The binder covered a patch of strands and neighbouring loops on ThiS, a thiamine biosynthesis protein from Thermostichus lividus. On this surface, nonpolar valine and isoleucine side chains lay among glutamates and arginines.

Target sequence: MVIYVNGNPHSLERSLSILELCQVLGIHPRLVAIEYNGEILHRQFWQATQVNSGDRLEIVTIVGGG

The starting design was a helical minibinder of 89 residues: QPSEREELRRKMEEAAEGLEKYLEEFEKFKNPSEALRDAIEETREFLSALERALEEEEEGEGFDSRAYRVLIRFIHALQKELEELRRSQ

Modelled complex:
């Protein structure tokens, strides 16, 4: 399956939670804004939200230093 | 698209300023619930981090248009959450 993160395609063998996806992408979960298919997805929902083929995520790290 | 990016930055800064002023009204509330107090603190932390990130942007790479659009939506989502908590108190 393929999803899009910040406009870039990512090939996945199975559905992942948003939290798992952050781990795979090396994204530290502190002060990160996530938009899932056009809607802000609050942190409390990351573990329970599984991605589907064609999903679009926009991820912004707010704190500098990376 | 530099002009779009600059316009989005101004829109994001305007939205953040509005959220700051809105948050100040909540901080005057003397006996907030624990949930509302936590949300106020989290919003303040976000606004502080955003301010630092914008200062660093002037010294290096900053947010692109995509990031500004997401941040604008995030700011509105935070304000909506505060409004909902206030009503339920």
């Amino acid at each position: 399956m393929v999803i899009y993160v910040n406009g870039n395609p990512h090939s996945l063998e199975r559905s992942l939670s948003i939290l798992e996806l952050c781990q795979v992408l090396g994204i530290h979960p502190r002060l990160v804004a996530i938009e899932y298919n056009g809607e802000i997805l609050h942190r409390q929902f990351w573990q329970a939200t599984q991605v589907n083929s064609g999903d679009r995520l926009e991820i912004v790290t707010i704190v500098g230093g990376g | 698209q530099p002009s779009e990016r600059e316009e989005l930055r101004r829109k994001m800064e305007e939205a953040a300023e509005g959220l700051e002023k809105y948050l100040e009204e909540f901080e005057k509330f003397k006996n907030p619930s624990e949930a509302l107090r936590d949300a106020i603190e989290e919003t303040r932390e976000f606004l502080s981090a955003l301010e630092r990130a914008l200062e660093e942007e002037e010294e290096g790479e900053g947010f692109d248009s995509r990031a500004y659009r997401v941040l604008i939506r995030f700011i509105h989502a935070l304000q909506k959450e505060l409004e909902e908590l206030r009503r339920s108190q």

All structures and binding changes described here were computed, not measured. At the outset, the binder's third helix lay against target Ala33, Glu35, Ile40, Glu58 and Val60, while its second helix met target Leu31 and Ile62. Each mutant was made from, and compared with, the best design so far, called the baseline.

Applied to the starting design, A49S+A67R+F74V was predicted to be highly detrimental to binding. Binder Ala49 had rested on target Leu31, Ala67 on target Val60, and Phe74 on target Ala33 and Ile40. The mutant could not be placed reliably. Added polarity, crowding or the lost ring could each have contributed.

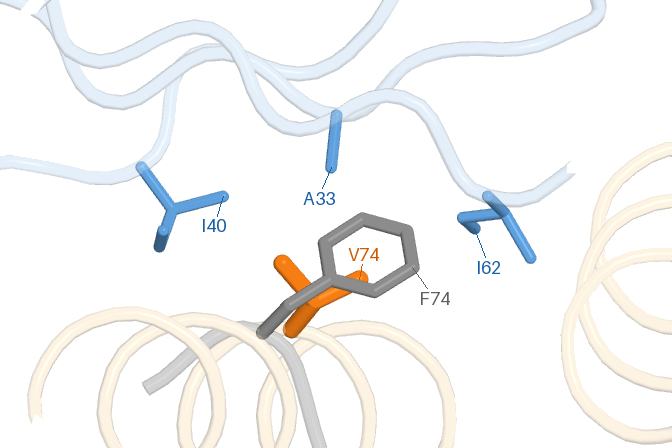
F74V is shown with the old side chain in gray, the new one in orange, and target Ala33, Ile40 and Ile62 in blue. The close-ups each come from a single predicted structure, whose polar contacts are dashed; the text counts only contacts that most of the models share.

The F74S mutant was expected to associate less readily than the baseline. Serine only grazed target Ala33 and Ile40, which the phenyl ring had covered, so it was probably too short to fill that space.

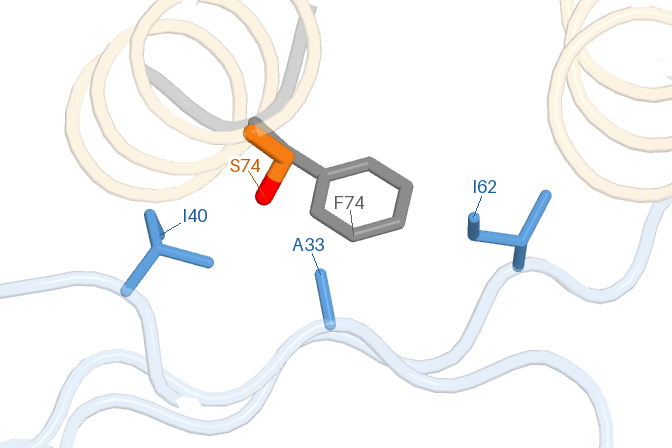
F74S is shown beside target Ala33, Ile40 and Ile62.

R66Y made predicted binding much weaker. On the binder's third helix, Arg66 had formed a salt bridge with target Glu58 and hydrogen bonds to target Asn6 and the Ile59 backbone. No dependable arrangement emerged with tyrosine, whose uncharged ring presumably could not reproduce that network.

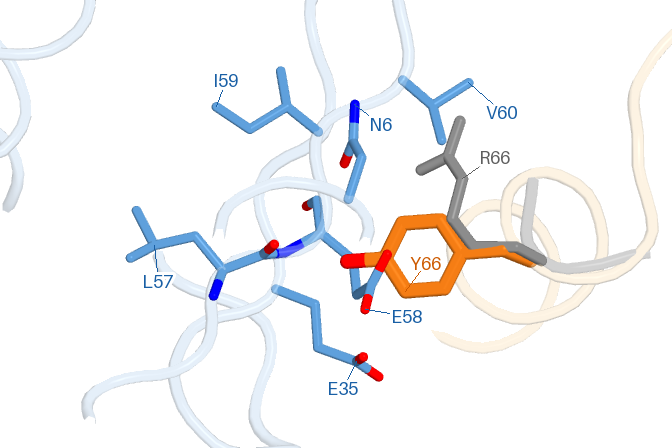
R66Y is laid onto the earlier design's pose, near target Asn6, Glu58 and Ile59.

A67K+V70F+R73L fell far short of the baseline in modelled binding. Binder Ala67 and Val70 had both met target Val60, and binder Arg73 had paired with target Glu35. The new geometry was uncertain, although larger side chains at 67 and 70 may have held the helix off the strands.

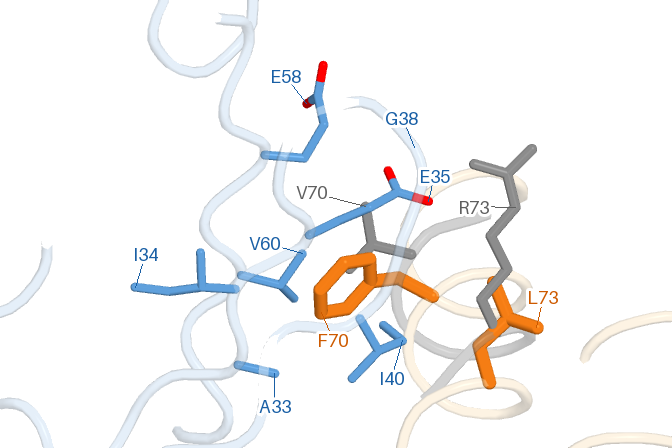
V70F and R73L are shown with target Glu35, Ile40, Glu58 and Val60.

F63N+V70W+A77F was predicted to harm binding severely, and left the binder without a clear position. Phe63, in a binder loop, had leaned on target Val60, Val70 on target Glu35, Glu58 and Val60, and Ala77 on target Ile40. Removing one ring and adding others where small residues had fitted could each have disturbed the packing.

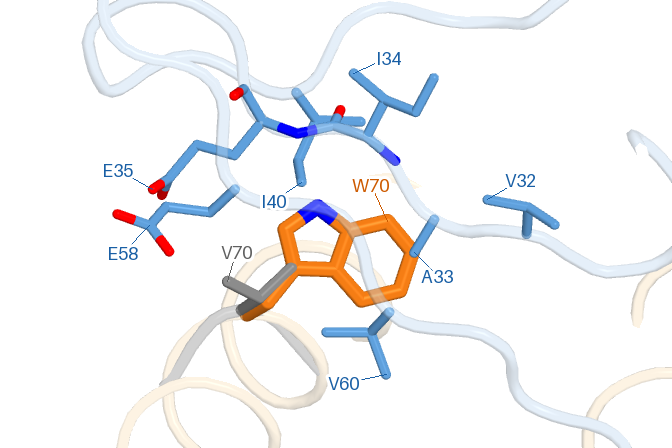
V70W is laid onto the earlier design's pose, near target Glu35, Ile40, Glu58 and Val60.

The A53K mutant was expected to associate more readily than the baseline. Ala53, on the binder's second helix, had scarcely reached target Ile62. Lysine lay against it, and binder Leu50 gained contact with it too. Lysine carries a hydrocarbon stretch beneath its charge, which probably supplied the missing reach. This mutant became the baseline.

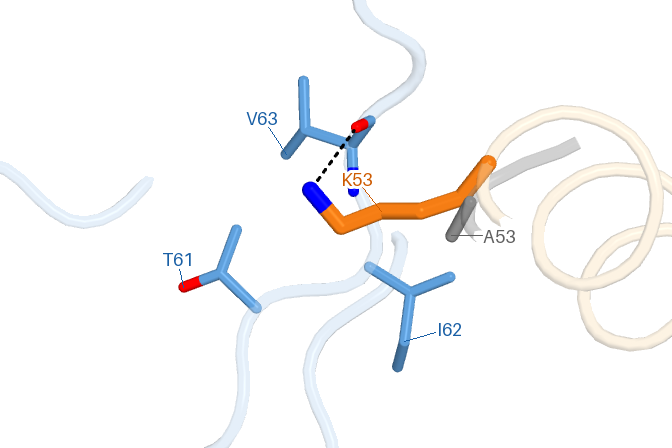
A53K is shown beside target Thr61, Ile62 and Val63.

E42A+V70I+R73G made computed binding stronger. Binder Glu42 had only brushed target Arg43, whereas Ala42 settled against target Arg30. Binder Ile70 kept target Val60 and traded Glu58 for Glu35 and Ile40, while Gly73 gave up the salt bridge to target Glu35. Elsewhere, binder Asp38 paired with target Arg30 and Arg43, and binder Glu45 met Arg30, but binder Ala49, Leu71 and Ala77 lost target Leu31, Ile62 and Ile40, respectively. The binder seemed to have reseated itself, and no single replacement could be credited. All three were carried forward.

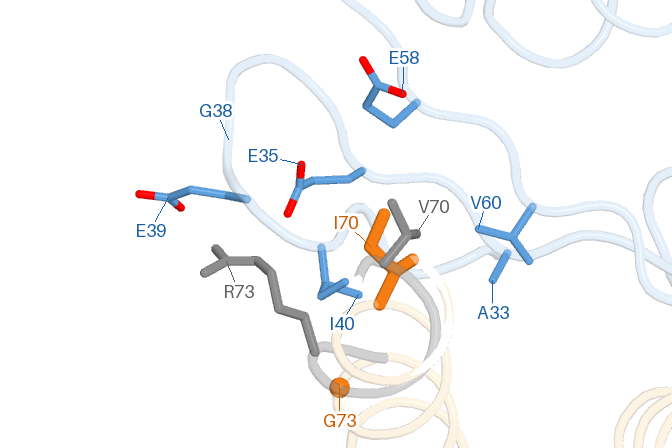
V70I and R73G are shown with target Glu35, Ile40, Glu58 and Val60.

A42E+A77K greatly underperformed the new baseline in predicted binding. Binder Glu42 exchanged alanine's contact with target Arg30 for a salt bridge to Arg43, and binder position 77 moved from target His42 to Ile40. Meanwhile, binder Asp38 lost its bridges to those arginines. The new ion pair may have come at the cost of better ones.

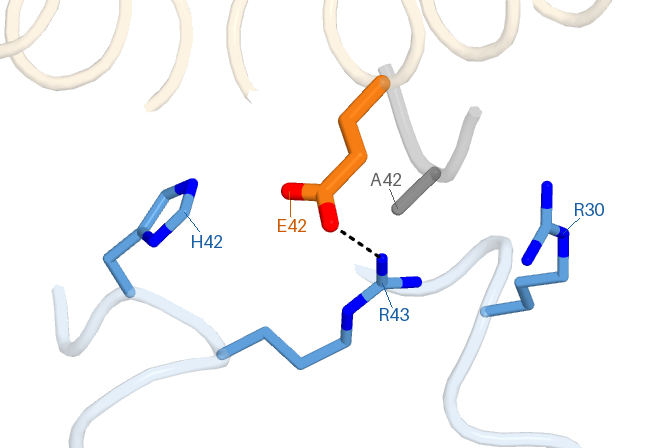
A42E is shown with target Arg30, His42 and Arg43.

A49F+R66K was predicted to be very damaging to binding. Binder Ala49 had been tucked against target Ile62, and binder Arg66 had bridged target Glu35 and Glu58. With no trustworthy complex to inspect, crowding by the ring and the shorter reach of lysine were both possible causes.

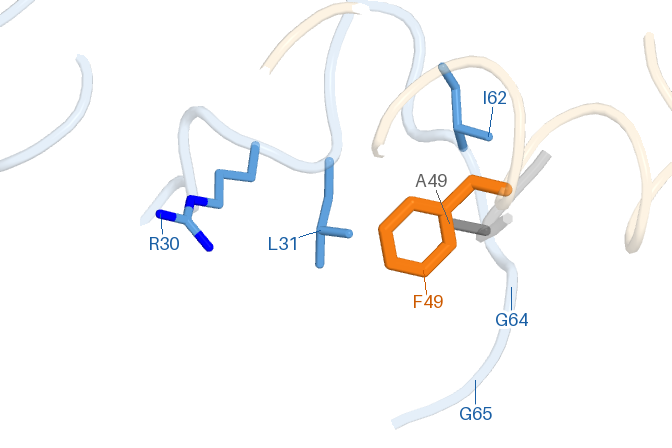
A49F is shown near target Arg30, Leu31 and Ile62.

The I70E mutant was expected to associate far less readily than the baseline, and its placement was unresolved. Binder Ile70 had nestled among target Glu35, Ile40 and Val60. Glutamate there would probably bury a negative charge close to the target's own acids.

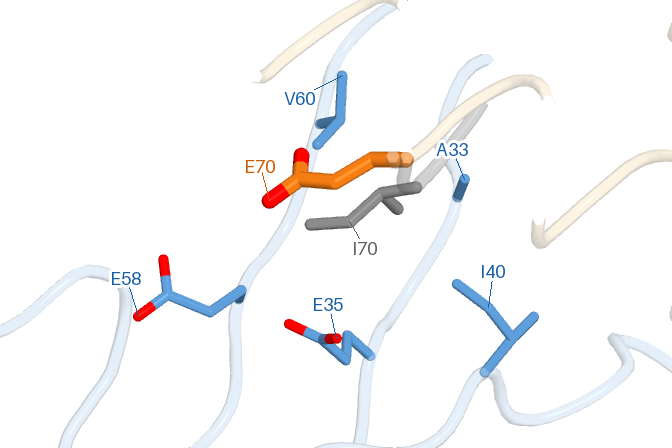
I70E is shown among target Glu35, Ile40, Glu58 and Val60.

F63L made modelled binding weaker. Binder Phe63 had spanned target Val60 and Ile62, but leucine held no lasting contact, and binder Ile70 lost target Ile40. Being nonpolar was apparently insufficient without the size and shape of the ring.

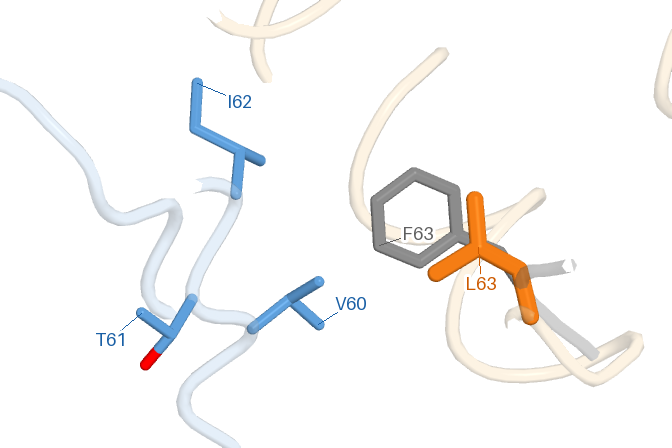
F63L is shown beside target Val60, Thr61 and Ile62.

D38E roughly matched the baseline in predicted binding and was not kept. Binder Asp38 had bridged target Arg30 and Arg43, whereas the longer glutamate merely skimmed Arg30. A new hydrogen bond from binder Thr43 to target Arg43 may have compensated.

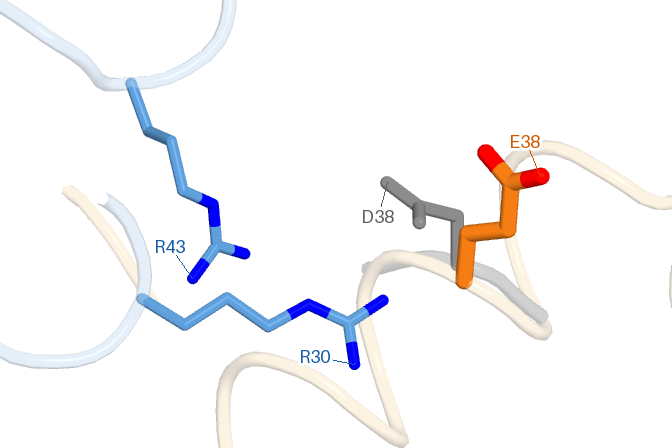
D38E is shown with target Arg30 and Arg43.

Applied to the baseline, F63Y+I70H+E81D was predicted to impair binding greatly. It put polar groups where binder Phe63 and Ile70 had covered target Val60, and shortened binder Glu81, which had paired with target Arg43. No convincing bound structure was found to tell these effects apart.

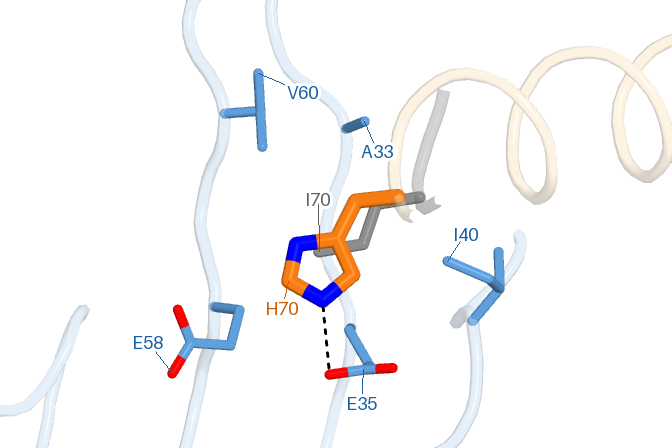
I70H is shown among target Glu35, Ile40, Glu58 and Val60.

The D38M+F74L mutant was expected to associate much less readily than the baseline. It removed the charge that had engaged target Arg30 and Arg43, along with the ring that had lain against target Ala33, Ile40 and Trp46. Either loss could have mattered, and the new contacts could not be established.

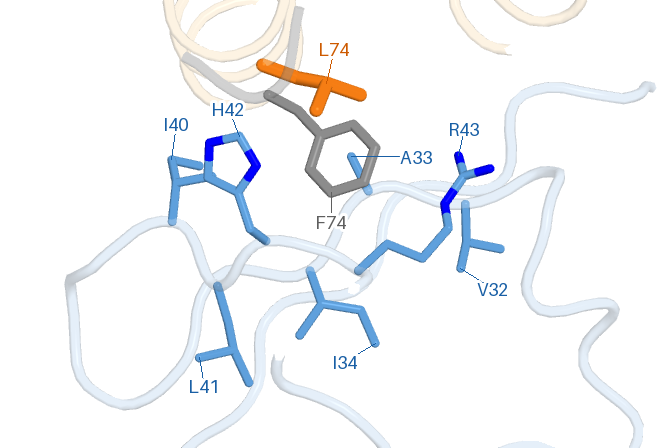
F74L is shown near target Val32, Ala33 and Ile40.

F74S+K80G+R86I left computed binding about the same and was not adopted. Binder Ser74 again hardly reached target Ala33 and Ile40, and binder positions 80 and 86 had no persistent contact before or after. Binder Leu71 gained target Ile62 as Phe63 lost it, and binder Leu78 gained target His42. Such repacking may have offset the missing ring, suggesting that the cost of serine depended on the surrounding sequence.

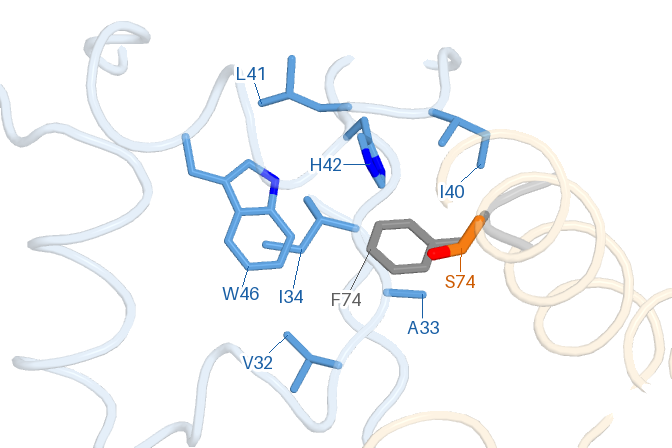
F74S is shown with target Ala33, Ile40, His42 and Trp46.

R66K+E81Q underperformed the baseline in modelled binding. Binder Lys66 kept the salt bridge to target Glu58 but not to Glu35. Binder Gln81 formed hydrogen bonds with target His42 and Gln44 in place of the bridge to Arg43. Both replacements gave up charge pairing, which the neutral contacts seemingly did not repay.

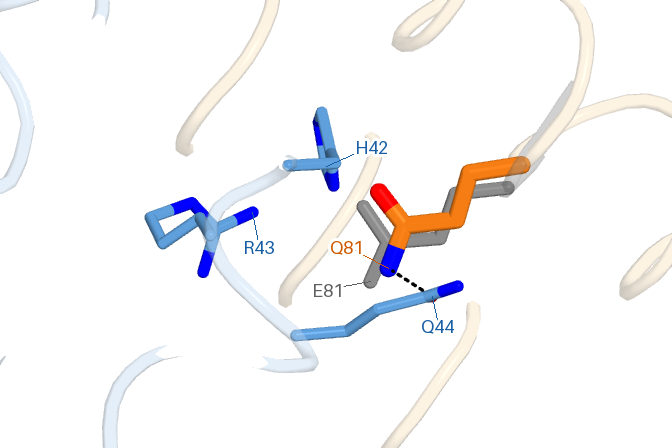
E81Q is shown beside target His42, Arg43 and Gln44.

F63M+E81A was predicted to be strongly unfavourable for binding. Binder Met63 only brushed target Val60, where the ring had covered Val60 and Ile62. Binder Ala81 touched target His42, and target Arg43 lost its bridges to binder positions 81 and 38. Poorer packing and lost charge pairing may have acted together.

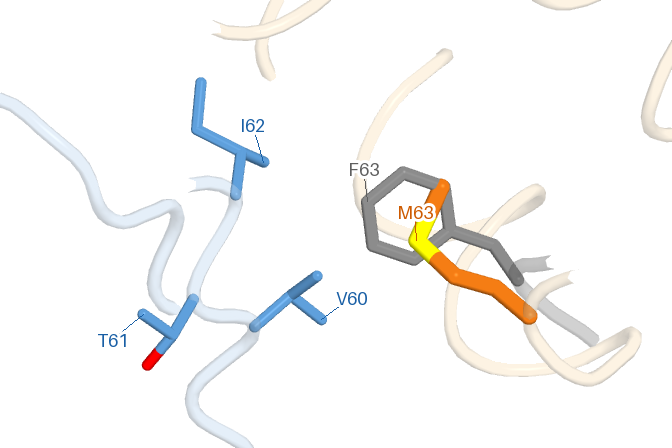
F63M is shown beside target Val60, Thr61 and Ile62.

The S3E+F74H mutant was expected to associate more readily than the baseline. Binder His74 retained contact with target Ala33 and Trp46, let go of Ile40, and formed a hydrogen bond to the backbone of target Val32. Position 3, on the binder's first helix, had no stable contact in either form. A flat ring that could also bond to backbone was a plausible explanation, although histidine was never tried alone. Both replacements were kept.

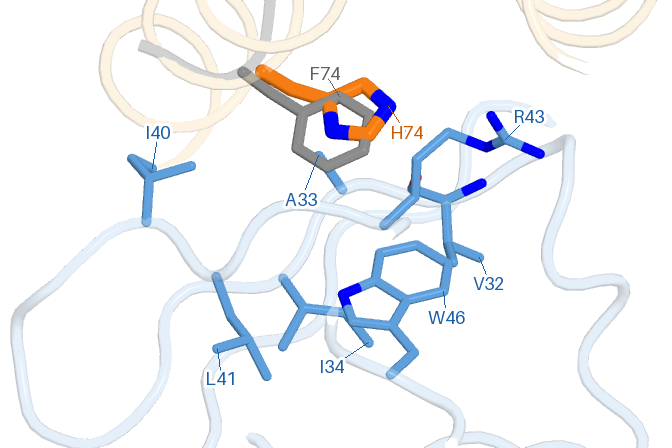
F74H is shown with target Val32, Ala33, Ile40 and Trp46.

F46L made predicted binding far weaker. On the binder's second helix, Phe46 had reached target Leu31 and Ile62, whereas leucine met only Ile62. The larger ring was probably needed to span these target loops.

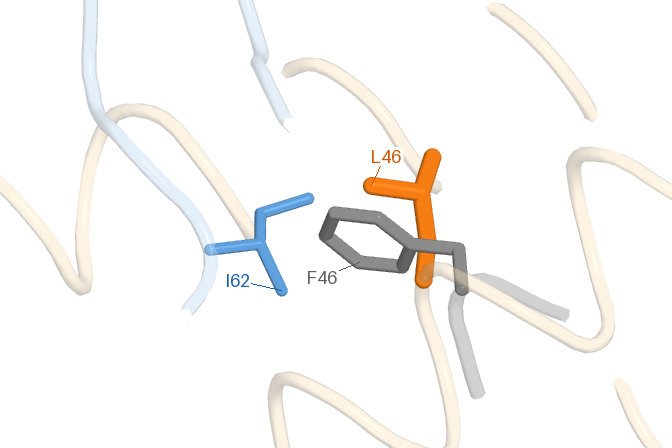
F46L is shown near target Ile62, with the old binder laid onto the new pose.

The best design overall was therefore the S3E+F74H mutant, which differed from the start by S3E+E42A+A53K+V70I+R73G+F74H. It was predicted to bind far better than the starting design, and its interface was modelled with confidence.

Final sequence: QPEEREELRRKMEEAAEGLEKYLEEFEKFKNPSEALRDAIEATREFLSALERKLEEEEEGEGFDSRAYRILIGHIHALQKELEELRRSQ

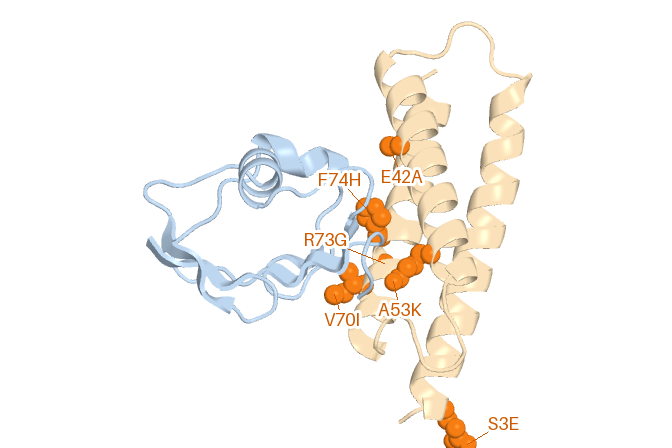
The whole final complex is shown with the target in pale blue, the binder in pale orange, and side chains that differ from the start as orange spheres.

Taken together, the predictions favoured a closely fitted nonpolar centre over target Leu31, Ala33, Ile40, Val60 and Ile62. On the binder, this meant phenylalanine at 46 and 63, isoleucine at 70, and lysine rather than alanine at 53. Position 74 did best with histidine, which combined packing with a backbone hydrogen bond, although serine was tolerated in one combination. Alanine remained at binder positions 42, 49, 67 and 77, where attempts at enlargement fared badly, though always alongside other replacements.

Around that centre, the predictions favoured complementary charges: binder Arg66 facing target Glu35 and Glu58, and binder Asp38, Glu41, Glu45 and Glu81 facing the region of target Arg30 and Arg43. Not every salt bridge was essential, since binder Arg73 was lost in an improved mutant and position 38 accepted glutamate. The changes they argued against most directly were leucine at binder position 46 or 63, tyrosine at 66 and an acid at 70. Every combination that put a ring at 70 or removed the charge at 81 was also disfavoured.